# Designing a nanobody against a STAS-domain protein

The nanobody covered an exposed strand near the target's N terminus, along with a neighbouring stretch of loop and helix. The target was a putative NTP-binding protein from Gammaproteobacteria that contains a STAS domain. All structures and effects described here came from a structural model, and they remain plausible but untested predictions.

Target sequence: MSGLNIIDKGAGHYLVEGDLTFATIDKQTVKSLSFLTAYKEITLDLGQVRNTDSAGLALMIEWIKYCRAKRTLLRFSNVPKQLLSMARLSGFDQDAHFAVHLG

Starting nanobody: QVQLQESGGGLVQAGGSLRLSCAASGSTSDIATMGWYRQAPGKQRELVAHSIFPGINLYADSVKGRFTISRDNAKNTVYLQMNSLKPEDTAVYYCNAIRLGDGGGEYDYWGQGTQVTVSS

Predicted starting complex, target first:
Amino acid sequence: MSGLNIIDKGAGHYLVEGDLTFATIDKQTVKSLSFLTAYKEITLDLGQVRNTDSAGLALMIEWIKYCRAKRTLLRFSNVPKQLLSMARLSGFDQDAHFAVHLG
Amino acid sequence: QVQLQESGGGLVQAGGSLRLSCAASGSTSDIATMGWYRQAPGKQRELVAHSIFPGINLYADSVKGRFTISRDNAKNTVYLQMNSLKPEDTAVYYCNAIRLGDGGGEYDYWGQGTQVTVSS
């Protein structure tokens, strides 16, 4: 069964593992991402993401929107090249959440 | 209102396994997340695992690879399979549920806790 695990590494650093896809997301899920407010600054490390698609990009945008509404600084690190390519095609590659963490 | 009932705690030797269960009752239709925290004597309550959505889970680093959370939405029940238990896992384990309100509010509910004791 594909899925996504998020590991709390401490101090606002989270490791994301597995498939970053839109297969099971609904509005209730995006509204209840309260772990993203446990710290004022959150880094989501995507280095262990196995598979992504365009729905995965949409999920990341929902994470950004949620954190903005809650006044949490959100950053992504180790963003997979496939996601970066999709972000460029969609015009999001200059967004600070993506551009700063392209290393 | 939501009521949470934990079960499955107990005494186990190091290296052993336990499975915790938590069933939610009451106004359960808007429960978004269910999960587990723990508190050892003299320590702050800490996250163990949350089922944020079926297929999307959050774990503390200290339990990654040893504990597995799962959720049965039809029964409003969350499970925590705890393998390779260590004395450091000794704590009261609390079930937590977050219910969404219509105005965008989130309401936390907590169980009474179940004791897990891991002997060396």

Numbering runs sequentially along each chain and follows no antibody scheme. At the start, the binder's CDR2 lay along the target strand, with G55, N57, Y59 and framework residue D61 making backbone hydrogen bonds to target L4, I6 and D8. Binder D61 and K64 also formed salt bridges with target K9 and E17, respectively. Each step mutated the binder and compared the result with the incumbent, the best design up to that point.

## Step 1: Y59→R

Binder Y59, in CDR2, rested against target I7 and made backbone hydrogen bonds with I6 and D8. Arginine here was predicted to diminish binding sharply, and the starting design remained the incumbent. The model could no longer place the nanobody reliably. A flexible, charged chain may suit this part of the strand less well than a flat ring.

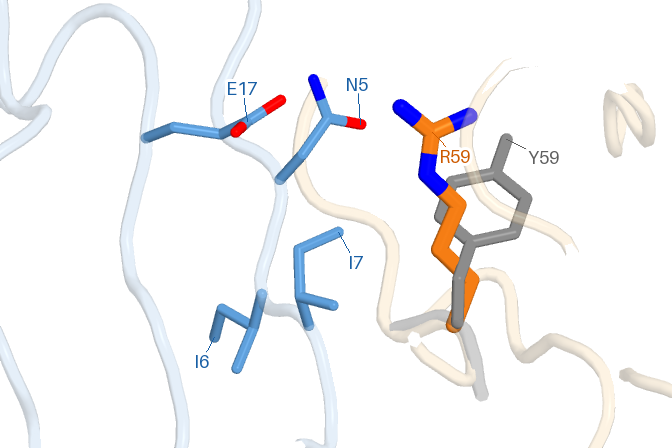
Y59→R beside target N5, I6, I7 and E17, with the old side chain in gray, the new one in orange and target residues in blue. Here and below, any dashes link polar atoms that lie close in one sampled model; some don't hold up in repeat predictions, and the text doesn't count them.

## Step 2: N57→I

Two positions earlier, binder N57 paired through its backbone with target L4 and I6. Isoleucine greatly diminished predicted binding and was rejected. No dependable complex emerged, so there were no contacts to explain the loss. Possibly a branched, nonpolar side chain was a poor substitute for a polar one here.

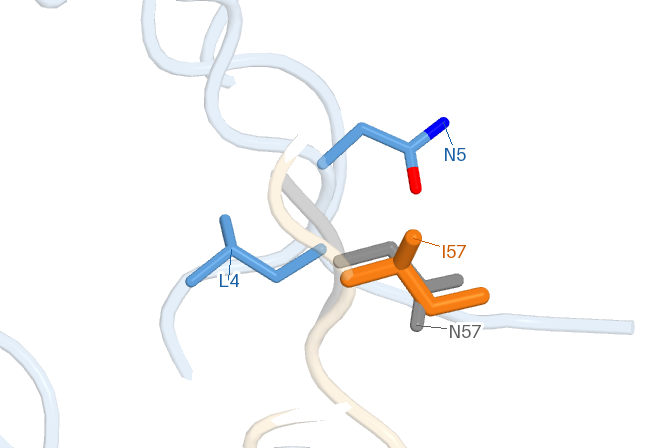
N57→I next to target L4 and N5.

## Step 3: F53→P

The ring of binder F53, in CDR2, lay against target D26 and T29. Proline was predicted to boost binding, and this variant became the incumbent. The backbone of P53 made a hydrogen bond to target T29, while the adjacent binder P54 gained contact with T24, I25 and D26. Two consecutive prolines probably stiffened the turn, and removing the large ring may have let it settle closer to the target loop.

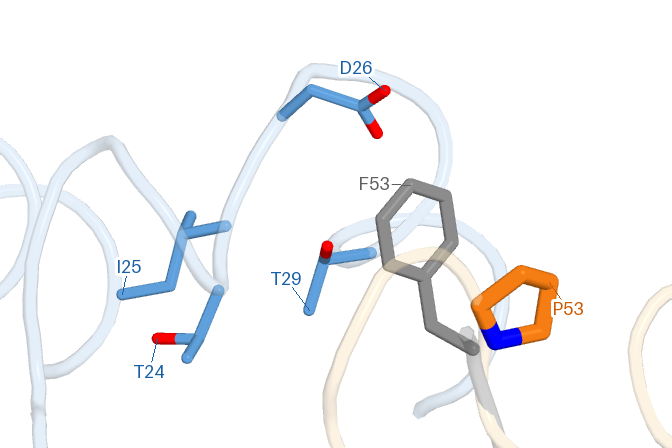
F53→P with target T24, I25, D26 and T29.

## Step 4: L58→I

Binder L58 reached from CDR2 into a hydrophobic patch formed by target I6, Y14 and F35. The switch to isoleucine boosted predicted binding and was carried forward. I58 still met I6 and F35 but no longer Y14, so added contact did not explain the gain. Isoleucine branches close to the backbone and favors an extended conformation, which may have steadied the paired strand.

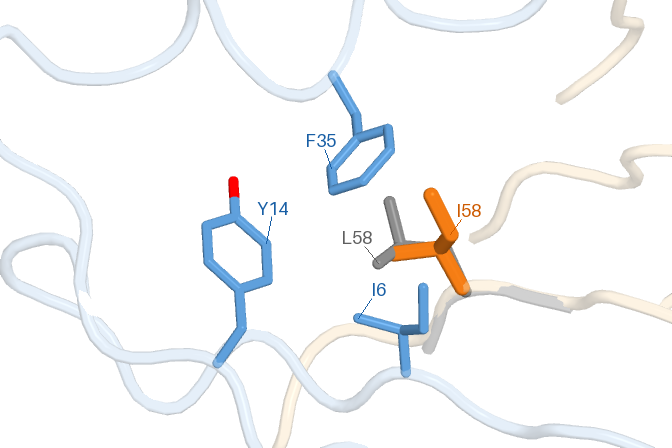
L58→I among target I6, Y14 and F35.

## Step 5: I56→L

Binder I56, also in CDR2, nestled against target L4, I6 and T29. With leucine, the model predicted a boost in binding, and the mutation joined the incumbent. L56 touched the same three residues, while binder T33 lost contact with target S32 and binder E106 lost a hydrogen bond to target Y66. These changes did not account for the gain, though leucine's shape may have fitted the largely nonpolar site better.

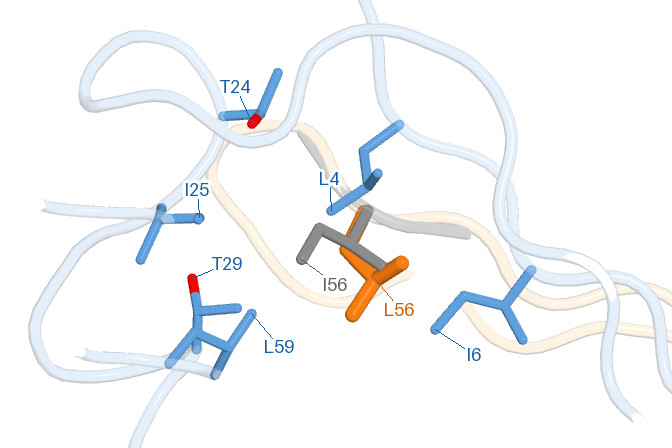
I56→L surrounded by target L4, I6, T24, I25, T29 and L59.

## Step 6: E106→L

In CDR3, binder E106 only grazed target K31, L33 and S34. Leucine was predicted to diminish binding severely, so glutamate stayed. The variant had no reliable docked position, an effect that such light contacts did little to explain. The carboxylate may have mattered because it lay near the positive K31 and could accept a hydrogen bond from target Y66, as it had earlier.

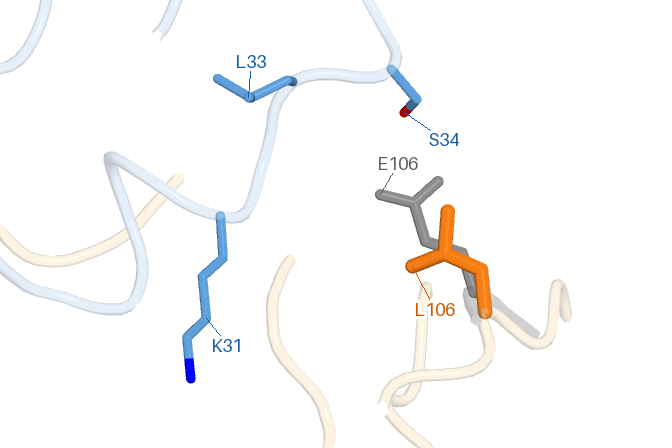
E106→L, overlaid on the incumbent's pose, near target K31, L33 and S34.

## Step 7: G55→T and N57→R

Both CDR2 residues hydrogen-bonded through the backbone, binder G55 to target L4 and binder N57 to L4 and I6. Together the mutations were predicted to boost binding, giving a new incumbent.

R57 preserved its pairing, whereas T55 lost its bond and merely brushed target G3, L4, A23 and T24. Binder P53 gained contact with target Q28 and binder L56 with N5, while binder I52 and L56 drew away from T29. The loop seems to have settled into a slightly different fit, but neither mutation could be credited alone.

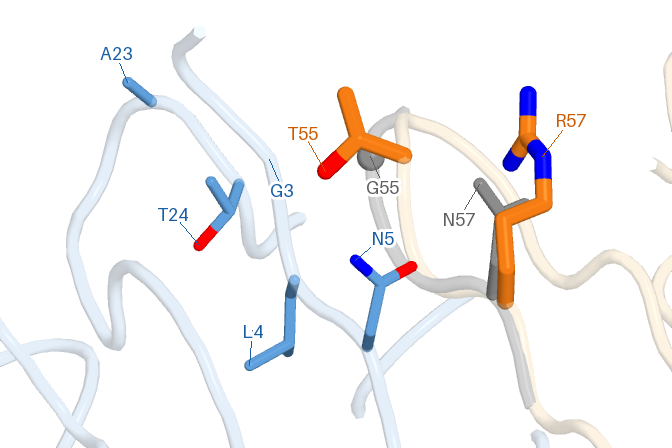
G55→T and N57→R alongside target G3, L4, N5, A23 and T24.

## Step 8: I31→L and I52→V

Binder I31, in CDR1, skimmed target Q28. Binder I52, in CDR2, had begun against target F35 and now rested on S32. This pair diminished predicted binding and was dropped. Both new residues kept those contacts, while binder L56 exchanged target N5 for T29. The smaller valine may have supported the loop less well, although its effect could not be separated from that of L31.

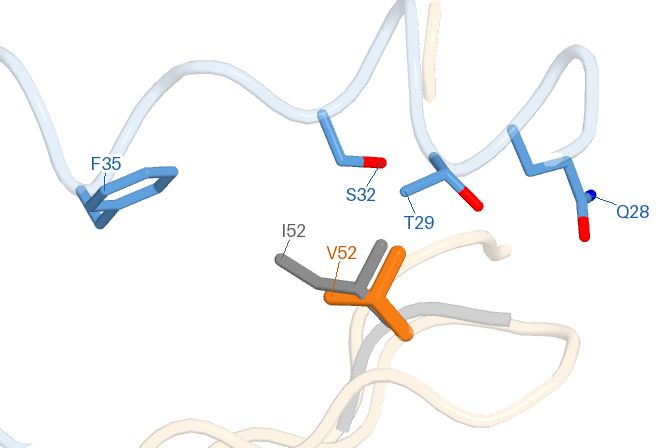
I52→V with target Q28, T29, S32 and F35.

## Step 9: I52→L

Here binder I52, lying against target S32, was mutated alone. Predicted binding diminished steeply, and the incumbent stood. L52 still touched S32, so the contacts offered no explanation. Because leucine and isoleucine are the same size, the result suggested that the position of the branch mattered.

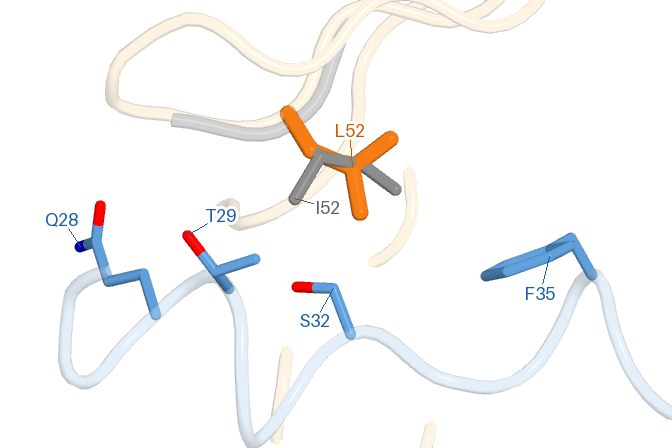
I52→L near target Q28, T29, S32 and F35.

## Step 10: P53→V and L56→P

Binder P53 touched target Q28 and hydrogen-bonded to T29, while binder L56 sat against L4, N5 and I6. The double mutation was predicted to diminish binding greatly and was not kept.

V53 made only glancing contact with target D26, Q28 and T29, and P56 no longer reached N5. Binder P54 lost target T24 and I25, though binder T55 gained a hydrogen bond to the T24 backbone. Moving the proline probably reshaped the turn, but either mutation could have been responsible.

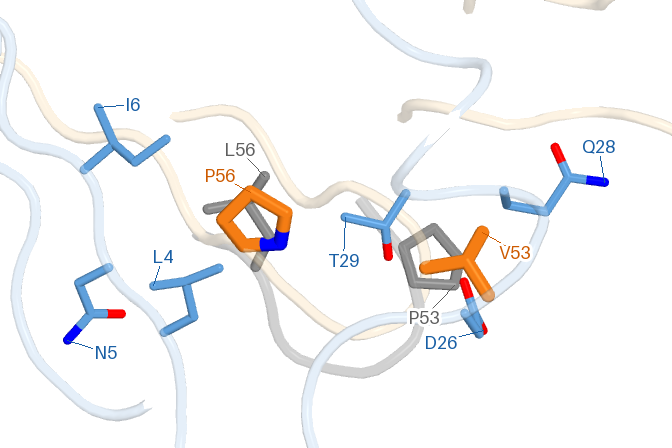
P53→V and L56→P with target L4, N5, I6, D26, Q28 and T29.

## Step 11: I52→F

Phenylalanine put an aromatic ring where binder I52 met target S32. The model predicted heavily diminished binding, leaving the incumbent in place. F52 retained the S32 contact, but binder P53 lost its hydrogen bond to target T29, and binder P54 lost T24 and I25. The ring likely pushed the neighbouring turn away from the target.

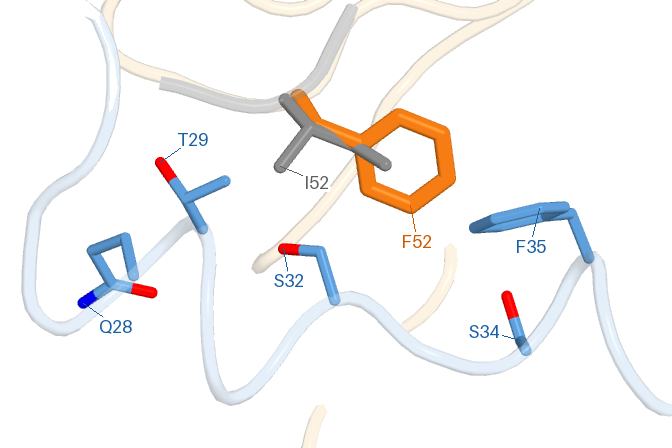
I52→F beside target Q28, T29, S32, S34 and F35.

## Step 12: L100→H

Binder L100, in CDR3, leaned on target K31. Histidine left predicted binding about the same, so leucine was retained. H100 kept the contact and added a hydrogen bond to the K31 backbone. That bond may have done little more than replace bonds to water.

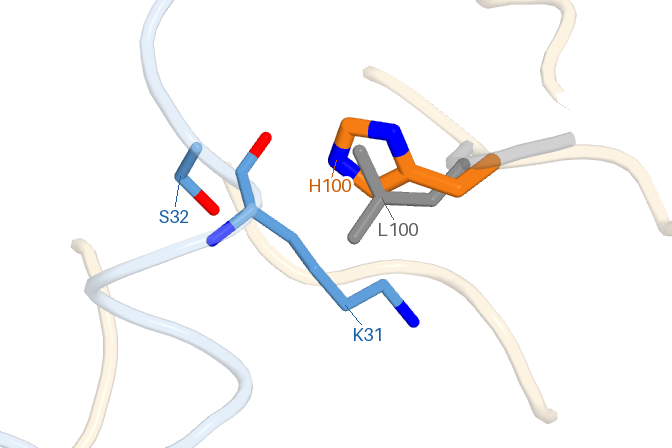
L100→H next to target K31 and S32.

## Step 13: I52→M

Methionine offered a flexible, unbranched chain in place of binder I52 against target S32. It was predicted to diminish binding substantially and was discarded. M52 still met S32, while binder L56 lost contact with target N5. That small change hardly explained so large an effect, but the series at this position pointed to a need for isoleucine's compact, branched shape.

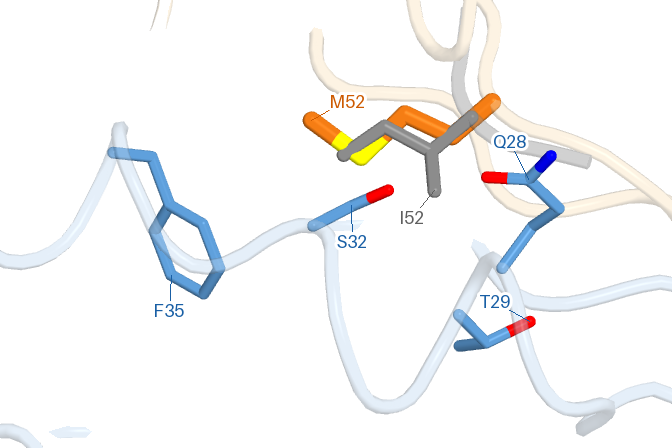
I52→M with target Q28, T29, S32 and F35.

## Step 14: I31→V and Y59→F

Binder I31 lay at the fringe of target Q28, and binder Y59 contacted I7 while pairing with I6 and D8. Predicted binding was essentially unchanged by the two mutations, and neither was adopted. V31 and F59 reproduced the old contacts, and binder A32 gained one with target Q28. Unless the two effects cancelled, the tyrosine hydroxyl contributed little.

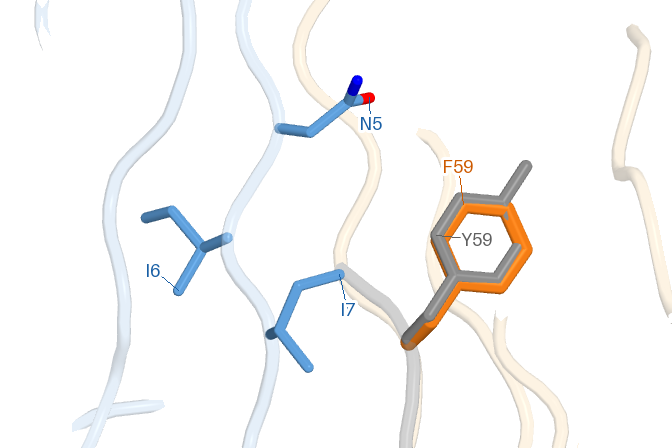
Y59→F along target N5, I6 and I7.

## Step 15: Y59→H

Histidine brought a smaller, more polar ring to binder position 59, where tyrosine lay on target I7 and paired with I6 and D8. No appreciable change in binding was predicted, and the incumbent held. H59 kept the backbone bonds but lost the I7 contact, while binder T55 gained a hydrogen bond to the target L4 backbone. Close contact with I7 thus seemed dispensable here, provided that a ring and the pairing remained.

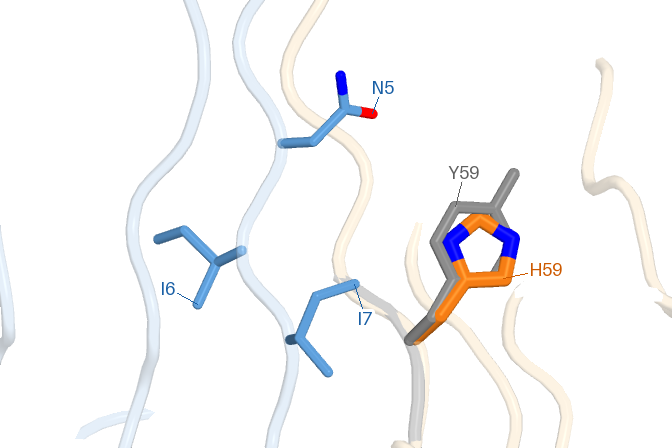
Y59→H along target N5, I6 and I7.

## Step 16: I31→Y and L100→Q

Binder I31 lightly touched target Q28, and binder L100 rested on K31. The combination was predicted to diminish binding and was set aside. Y31 made no consistent contact with the target, while Q100 stayed against K31. The bulky tyrosine may have fitted CDR1 poorly, but glutamine could equally have caused the loss.

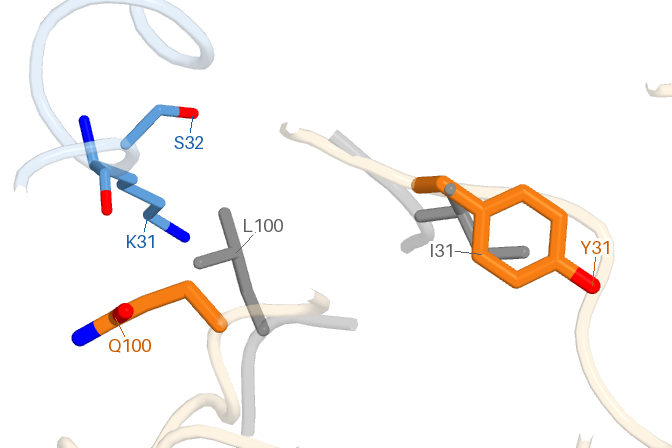
L100→Q and I31→Y, with target K31 and S32.

## Step 17: R57→V

Binder R57 was held to target L4 and I6 by backbone hydrogen bonds. Valine diminished predicted binding, so arginine remained. The bonds survived, leaving no lost contact to blame. Since isoleucine had also fared badly here, this position appeared to prefer a polar side chain to a branched, nonpolar one, perhaps because it faced solvent.

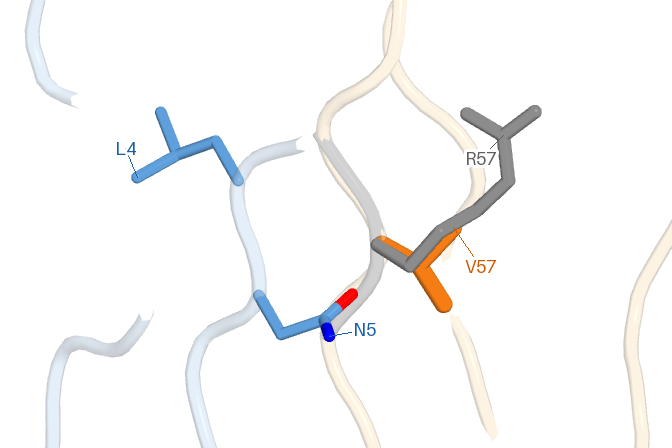
R57→V beside target L4 and N5.

## Step 18: L56→Q

Binder L56 filled the space against target L4, N5 and I6. Glutamine was predicted to diminish binding drastically and was rejected. Q56 kept only the L4 contact. Its polar amide probably could not replace leucine against the hydrophobic side chains of this strand.

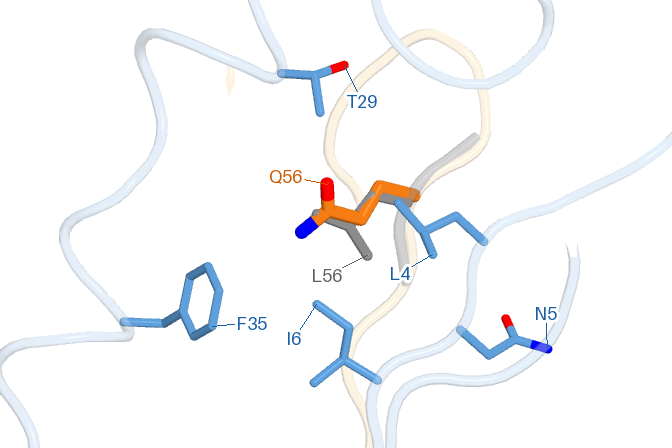
L56→Q among target L4, N5, I6, T29 and F35.

## The resulting design

The best design was the incumbent from step 7, carrying F53→P, G55→T, I56→L, N57→R and L58→I, all in CDR2. Together they were predicted to boost binding greatly over the start, and the interface was modelled with confidence. In this complex, binder E106 lay against target S34 and again hydrogen-bonded to Y66.

Final nanobody: QVQLQESGGGLVQAGGSLRLSCAASGSTSDIATMGWYRQAPGKQRELVAHSIPPTLRIYADSVKGRFTISRDNAKNTVYLQMNSLKPEDTAVYYCNAIRLGDGGGEYDYWGQGTQVTVSS

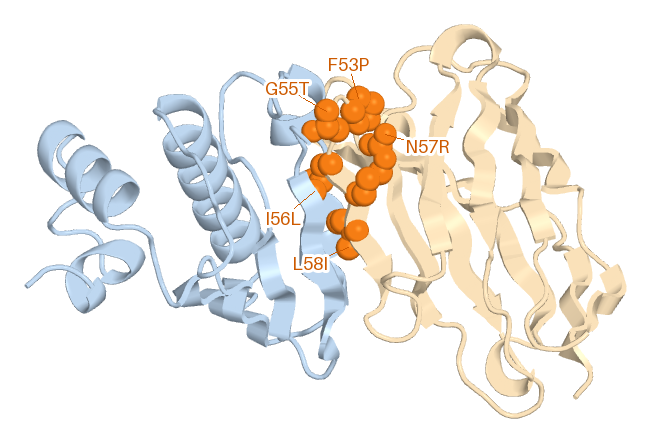
The whole final complex, with the target in pale blue, the binder in pale orange and side chains that differ from the start as orange spheres.

## What this target wants from a binder

The predictions favored a binder that paired its backbone with target L4, I6 and D8, here through positions 57, 59 and 61. The salt bridges from binder D61 to target K9 and from binder K64 to target E17 flanked this pairing, though neither was tested by mutation.

Along the strand, the model preferred leucine at binder position 56 against target L4 and I6, and isoleucine at 58 against I6 and F35. Position 57 did best with a polar residue, with arginine introduced only together with T55. Position 59 accepted the rings of tyrosine, histidine and, in a double mutant, phenylalanine.

Beyond the strand, the predictions favored binder P53 and P54 against target T24 to T29, isoleucine at 52 against S32, and glutamate at 106 near S34 and Y66. Position 100 took leucine or histidine about equally, and position 31 made little contact.

The predictions argued against leucine, methionine or phenylalanine at 52, glutamine at 56, isoleucine or valine at 57, arginine at 59 and leucine at 106. Moving the proline from 53 to 56 was also strongly disfavored.